The target is a winged helix DNA-binding domain-containing protein, or possibly one domain of it. The site is a mostly helical surface with an adjoining loop, and the binder is a nanobody (VHH).

Target sequence: MKGKGELSINNMNPIGNLNKIFESRIRLGVMSILMVNNEINFNDLKQMLEVTDGNLASHLNTLEENGYIKVYKGFIGRKTNTTYAITATGEKAFKGHLIALENMIKFTK

Starting nanobody: QLQLVESGGGLVQAGGSMRLSCAASRNIRFYLMGWHRQAPGKQRELVAKILFIFTNYADSVKGRFTISRDNTKNTVYLQMNSLKVEDTAVYYCAAYSLATDENYWGQGTQVTVSS

Co-folded model of the target and the binder:
């Protein structure tokens, strides 16, 4: 249980490095999926996260507005197909959020 | 320094099953973990990867292989079913640290599928 001085240093603002955009479980899930899938369409995201169309669309808009994902509108045959990919900015932000979470876990030990 | 040790490889008949294990020397919770393979004379290719509960598979193994993890044992698994001769390769465990952008590789384990 040594580390009181380090706890003081690490406790200056331990939650301040968390990204509020990723406080939503759905937005965190989207970013996690896009880290392992380079590009994925709306229906696959919806199925993986088990959410409704409107709920998912709102969260994707928030992620796009923050520059964390990019939207590609195109077609498969004659049907529209919208796909999503993580941006470099989004990847950096997501990694930063995960680092902050890991530090909180280590900090409480 | 993360160390990865693969096990579970060997000889198996076509149509058979085999499970590979990758033991990590430390907590892998925030690592993007994966399996790659390299057949003789070919480039190393991704087989499967996992972050948290989310997975991705190469098209050639989808439906036959399953990647999973046990964070309490710091271990990643590759369950390989319906094995084909073309699955013969050296299989490597890989870890990518999201915190440091560092990549780590195991030494590999040979999987040989006989007809």
């Amino acid at each position: 249980m040594k580390g009181k001085g380090e706890l003081s240093i690490n406790n200056m603002n331990p939650i301040g490095n968390l990204n509020k955009i990723f406080e939503s479980r759905i937005r965190l899930g989207v970013m996690s999926i896009l880290m392992v899938n380079n590009e994925i369409n709306f229906n696959d995201l919806k199925q993986m996260l088990e959410v409704t169309d409107g709920n998912l669309a709102s969260h994707l808009n928030t992620l796009e507005e923050n520059g964390y994902i990019k939207v590609y509108k195109g077609f498969i045959g004659r049907k529209t197909n919208t796909t999503y990919a993580i941006t470099a900015t989004g990847e950096k932000a997501f990694k930063g959020h995960l680092i902050a979470l890991e530090n909180m876990i280590k900090f409480t030990k | 320094q993360l160390q990865l040790v693969e096990s579970g490889g060997g000889l198996v008949q076509a149509g058979g099953s085999m499970r590979l294990s990758c033991a990590a020397s430390r907590n892998i919770r925030f690592y993007l973990m994966g399996w790659h393979r390299q057949a003789p004379g070919k480039q190393r290719e991704l087989v499967a990867k996992i972050l948290f509960i989310f997975t991705n598979y190469a098209d050639s193994v989808k439906g036959r292989f399953t990647i999973s993890r046990d964070n309490t044992k710091n271990t990643v698994y590759l369950q390989m079913n319906s094995l084909k001769v073309e699955d013969t390769a050296v299989y490597y465990c890989a870890a990518y640290s999201l915190a440091t952008d560092e990549n780590y590789w195991g030494q590999g384990t040979q999987v040989t599928v006989s007809s």

All structures and binding outcomes here are computed and would need confirming by experiment. Residues are numbered sequentially along each chain, not by an antibody scheme. Each trial edits the current lead, the best design so far, beginning with the starting nanobody.

## Trial 1: D101W

Binder Asp101, in CDR3, forms a salt bridge with target Lys95. Relative to the current lead, is the D101W variant a tighter or a looser binder?

Prediction: Far looser. No reliable pose emerges, so its contacts are unknown. Tryptophan has no charge to offer the lysine, and losing that pairing is the likely cost.

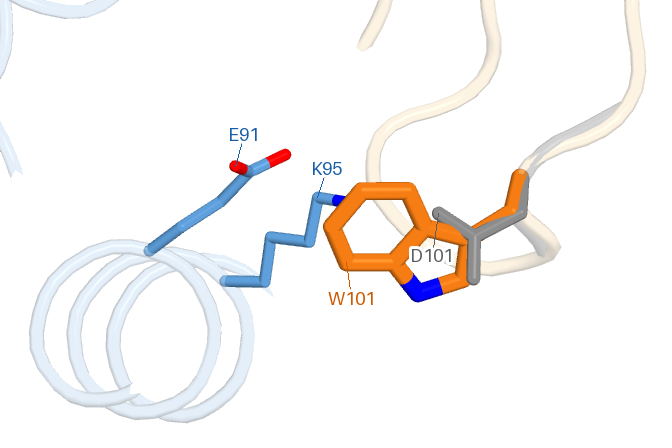
D101W overlaid on the earlier pose near target Glu91 and Lys95, with the old side chain gray, the new one orange and target residues blue. Dashes in these pictures mark polar contacts in a single prediction; the description keeps to bonds found in a majority of the models.

## Trial 2: L98P

Binder Leu98, in CDR3, rests against target Lys95. Does L98P make a better or a worse binder?

Prediction: A worse binder. The variant cannot be placed with confidence. Proline probably covers less of the lysine's hydrocarbon stem, and it may also distort the loop.

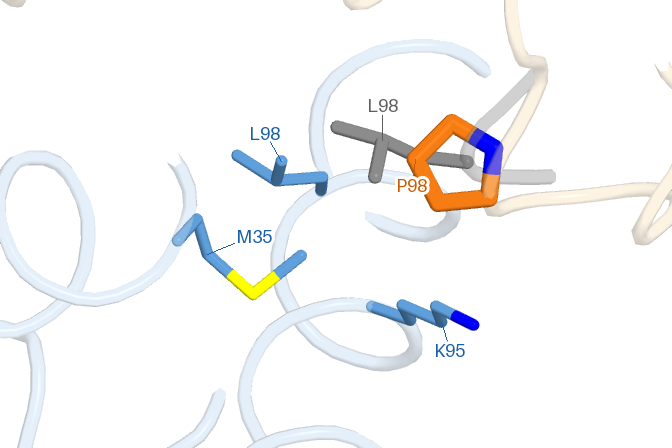
L98P overlaid on the earlier pose, with target Met35, Lys95 and Leu98.

## Trial 3: F52M

Binder Phe52, in CDR2, touches target Ser32 and Leu98. Does F52M weaken binding?

Prediction: Yes, it is weaker. The binding geometry is uncertain. Methionine is hydrophobic but flexible, and may be a poor substitute for a flat, rigid ring.

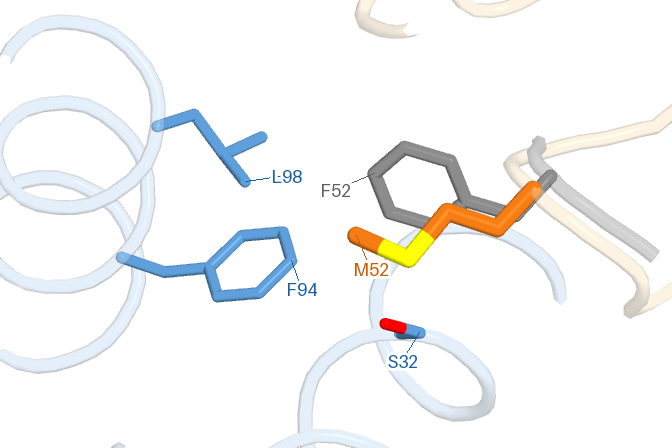
F52M beside target Ser32, Phe94 and Leu98.

## Trial 4: L51Y

Binder Leu51, in CDR2, sits against target Met35 and Val36. How is binding affected by L51Y?

Prediction: Very negatively. No dependable complex emerges. A plausible reading is that tyrosine's long ring and polar hydroxyl do not fit the nonpolar space that leucine occupies.

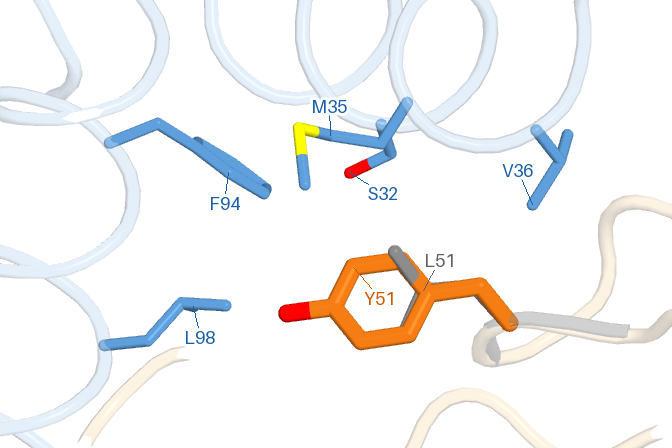
L51Y overlaid on the earlier pose, with target Ser32, Met35, Val36, Phe94 and Leu98.

## Trial 5: F54I

Binder Phe54, in CDR2, lies against target Ser32 and Ile33. Is the F54I variant tighter or looser than the current lead?

Prediction: Much looser. Its placement is unresolved. Isoleucine keeps the greasy character, but is shorter and probably cannot cover the same stretch of helix.

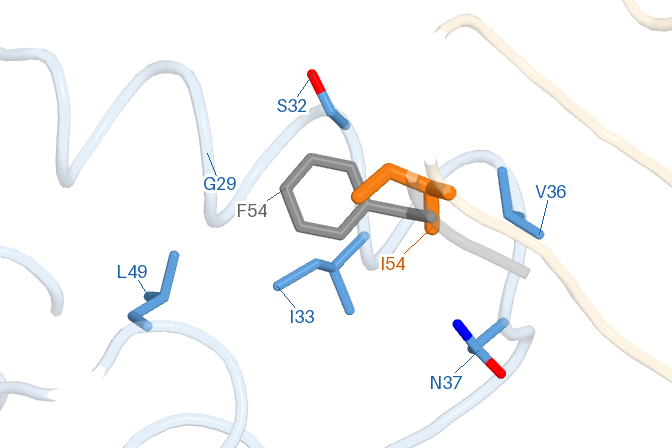
F54I among target residues including Ser32, Ile33 and Leu49.

## Trial 6: F30V

Binder Phe30, in CDR1, spans target Leu98, Glu102 and Ile105. Would you expect a better or a worse binder from F30V?

Prediction: A worse one, with no trustworthy pose. Those target residues lie on successive helical turns, and valine is likely too small to bridge them.

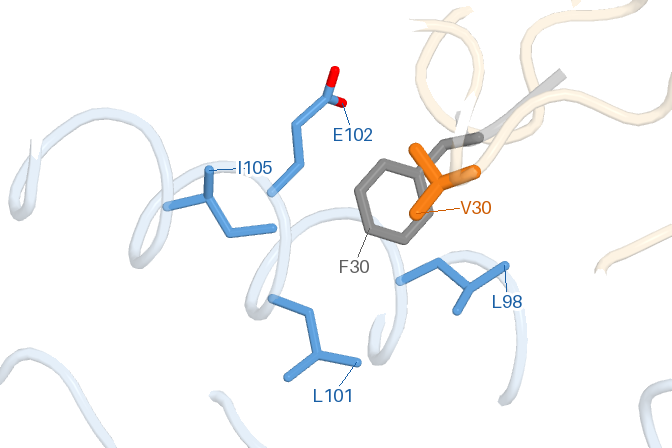
F30V facing target Leu98, Leu101, Glu102 and Ile105.

## Trial 7: L98E

Binder Leu98 leans on the positively charged target Lys95, and L98E puts an acid in its place. Does this make a weaker binder?

Prediction: Yes, far weaker. The model settles on no clear arrangement. Any attraction to the lysine may be outweighed by lost hydrophobic contact and the cost of stripping water from a carboxylate.

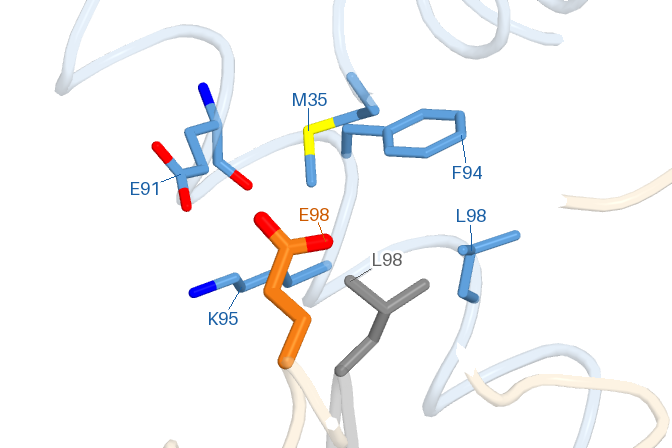
L98E overlaid on the earlier pose, with target Met35, Glu91, Phe94, Lys95 and Leu98.

## Trial 8: F52V

F52V puts a small, branched side chain where binder Phe52 meets target Ser32 and Leu98. How does binding respond?

Prediction: Very negatively. The new contacts cannot be read reliably. The penalty exceeds that of methionine, which suggests that reach matters here.

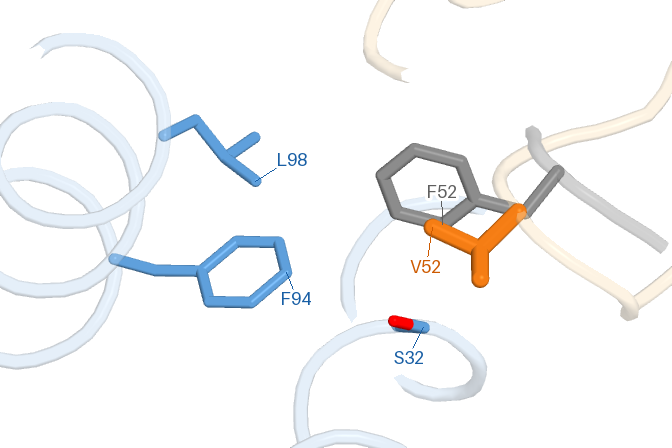
F52V beside target Ser32, Phe94 and Leu98.

## Trial 9: F52Y

F52Y adds a hydroxyl to the binder ring that touches target Ser32 and Leu98. Against the current lead, is binding tighter or looser?

Prediction: Looser. The pose is again in doubt. An aromatic ring alone seems insufficient, perhaps because the hydroxyl crowds its neighbours or is buried without a partner.

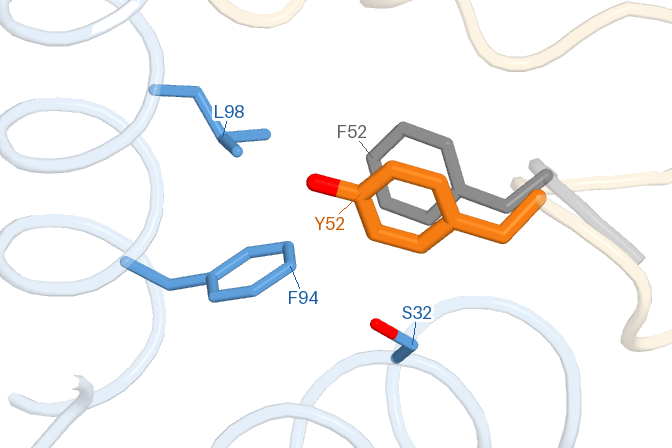
F52Y beside target Ser32, Phe94 and Leu98.

## Trial 10: L32I

Binder Leu32, in CDR1, only grazes target Met35 and Val36. Does L32I turn this into a better or a worse binder?

Prediction: A far better binder, which becomes the current lead. Ile32 settles against both residues. Elsewhere, the backbone of binder Thr55 gains a hydrogen bond to target Asn37, and binder Asn56 gains one to the backbone of target Val36, while binder Phe30 loses touch with target Ile105.

Leucine and isoleucine are the same size, so shape is the likely explanation. Branching nearer the backbone may fit this patch more closely and help seat CDR2.

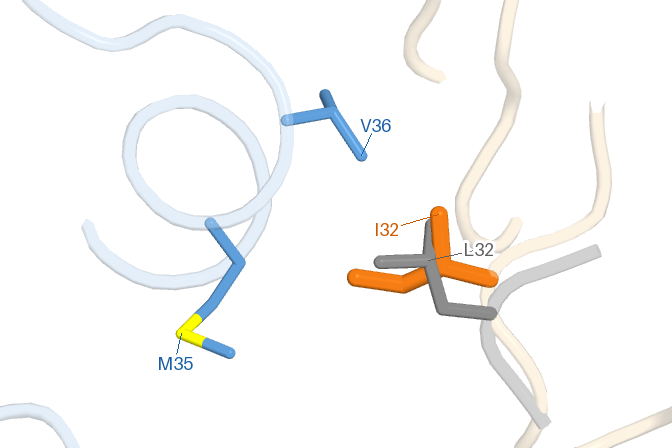
L32I beside target Met35 and Val36.

## Trial 11: I53E

Binder Ile53, in CDR2, makes no lasting contact with the target. Does I53E weaken binding?

Prediction: No, it strengthens it, and I53E joins L32I in the current lead. Glu53 has no steady partner on the target either, so contacts do not explain the gain. A charged side chain may simply suit a position facing water.

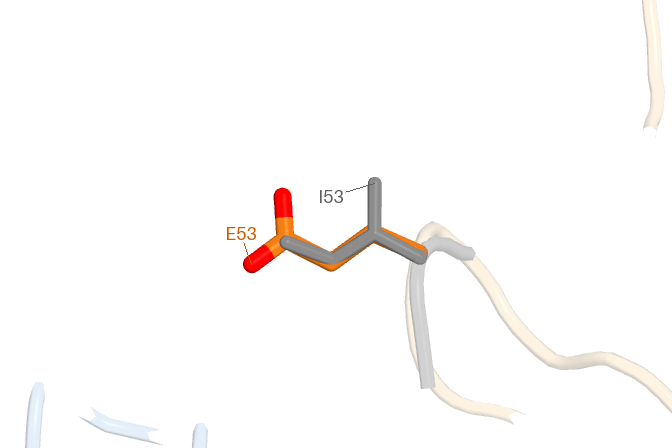
I53E, with no target residue near enough to draw.

## Trial 12: N56L

Binder Asn56, in CDR2, hydrogen bonds to the backbone of target Val36 and rests on target Asn37. What does N56L do to binding?

Prediction: It harms it greatly, and the edit is dropped. Leu56 still touches target Asn37, but the hydrogen bond is gone. Target Val36 also gains contact with binder Leu51 and loses it with binder Ile32. Leucine resembles asparagine in outline, so the missing polar amide is probably what matters.

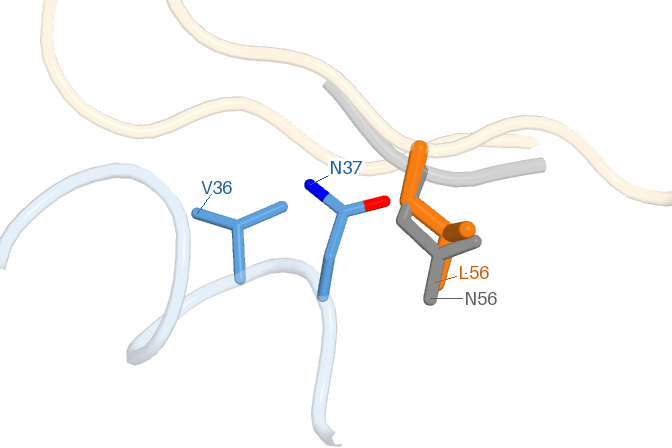
N56L beside target Val36 and Asn37.

## Trial 13: A99L

Binder Ala99, in CDR3, just brushes target Ile99 and Glu102. Is the A99L variant a tighter or a looser binder than the current lead?

Prediction: Tighter, and the edit is kept. Leu99 reaches target Leu98, Ile99 and Glu102. Binder Arg29 gains a salt bridge with target Glu102, while binder Phe52 loses contact with target Leu98. The longer side chain likely covers helix surface that alanine leaves open, and the new charge pair may help.

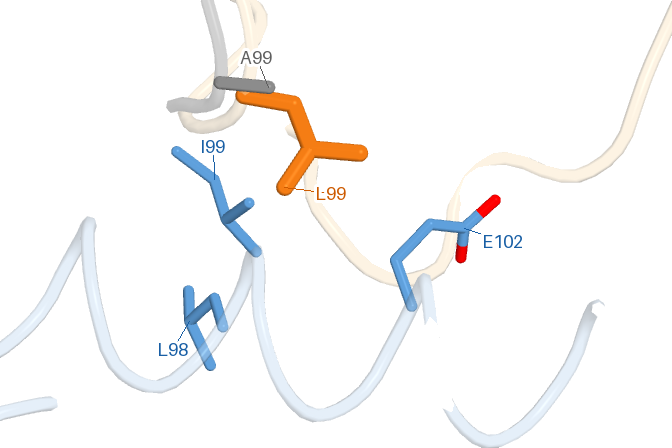
A99L facing target Leu98, Ile99 and Glu102.

## Trial 14: K49I

Binder Lys49, in CDR2, lies alongside target Val36. Would you judge the K49I variant a better or a worse binder?

Prediction: A worse binder, so lysine stays. Ile49 touches the same valine, leaving the loss unexplained by contacts. Lysine's flexibility or charge may be useful here.

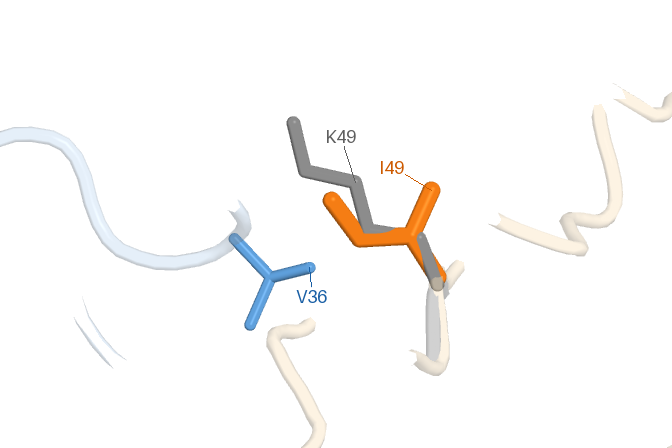
K49I beside target Val36.

## Trial 15: I32Y

Binder Ile32 nestles against target Met35 and Val36. Does I32Y make the nanobody a weaker binder?

Prediction: Yes, much weaker, so isoleucine stays. Tyr32 keeps both contacts and adds a hydrogen bond to the backbone of target Met35. However, binder Thr55 and Asn56 lose their hydrogen bonds to target Asn37 and Val36, respectively, and binder Leu51 trades target Ser32 for Val36. The bulky ring seems to displace CDR2, costing more than its new bond returns.

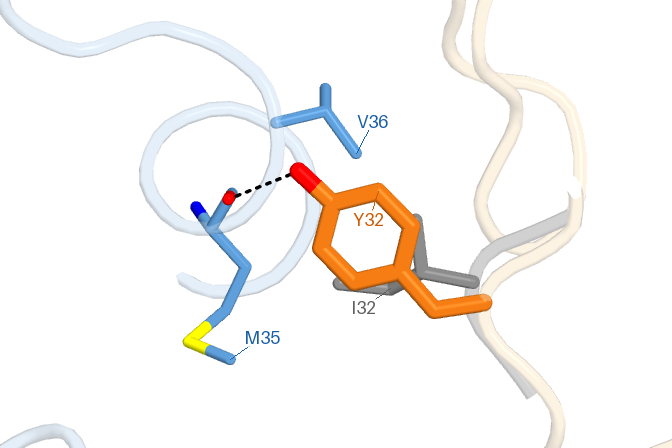
I32Y beside target Met35 and Val36.

## Trial 16: L98Y

In the current lead, binder Leu98 contacts target Lys95 and the target's own Leu98. How is binding affected by L98Y?

Prediction: Very negatively, and the edit is set aside. Tyr98 touches target Leu98 and Ile99 but leaves Lys95. Binder Leu99 loses target Leu98 and Glu102, and the salt bridge from binder Arg29 breaks. Binder Phe30 and Phe52 regain target Ile105 and Leu98, respectively, apparently without compensating. The larger ring probably disturbs how CDR3 lies along the helix.

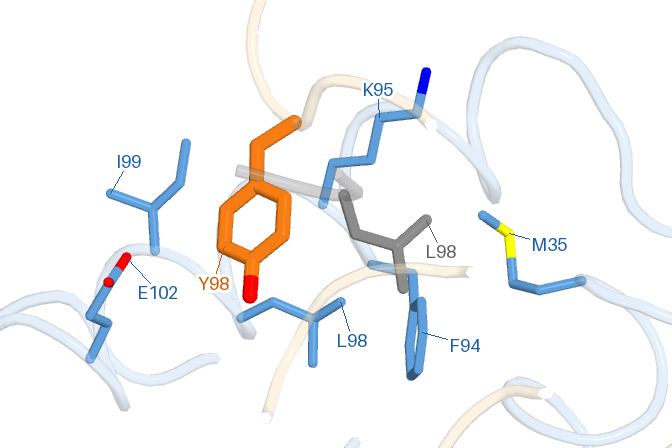
L98Y among target Met35, Phe94, Lys95, Leu98, Ile99 and Glu102.

## What the predictions favor

The best design is L32I + I53E + A99L, predicted to bind far better than the start and modelled with a confident interface.

Final nanobody: QLQLVESGGGLVQAGGSMRLSCAASRNIRFYIMGWHRQAPGKQRELVAKILFEFTNYADSVKGRFTISRDNTKNTVYLQMNSLKVEDTAVYYCAAYSLLTDENYWGQGTQVTVSS

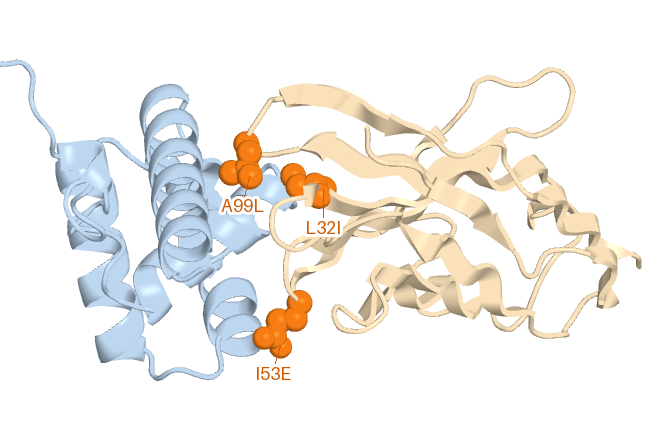
The final complex, with the target pale blue, the binder pale orange and the side chains that differ from the start as orange spheres.

Along the target helix carrying Ser32, Ile33, Met35 and Val36, the predictions favor closely fitted hydrophobic side chains: binder Ile32 and Leu51, with the plain aromatic rings of Phe52 and Phe54. Where that helix ends, they favor polar partners. Binder Asn56 and the Thr55 backbone hydrogen bond to target Asn37, and Asn56 also bonds to the backbone of target Val36.

Along the helix carrying target Lys95 to Ile105, they favor binder Phe30, Leu98 and Leu99, flanked by charge pairs. Binder Asp101 meets target Lys95, and binder Arg29 meets target Glu102, although no edit tests Arg29 directly. Binder Glu53 and Lys49 both fare better than isoleucine, for reasons the contacts do not reveal.

The predictions argue against tyrosine at binder positions 32, 51, 52 and 98, smaller or more flexible replacements for the interface phenylalanines, proline or glutamate at 98, and hydrophobic replacements for Asn56 or Asp101. They favor filling a loose contact with a well-shaped aliphatic side chain while keeping the nearby hydrogen bonds and salt bridges intact.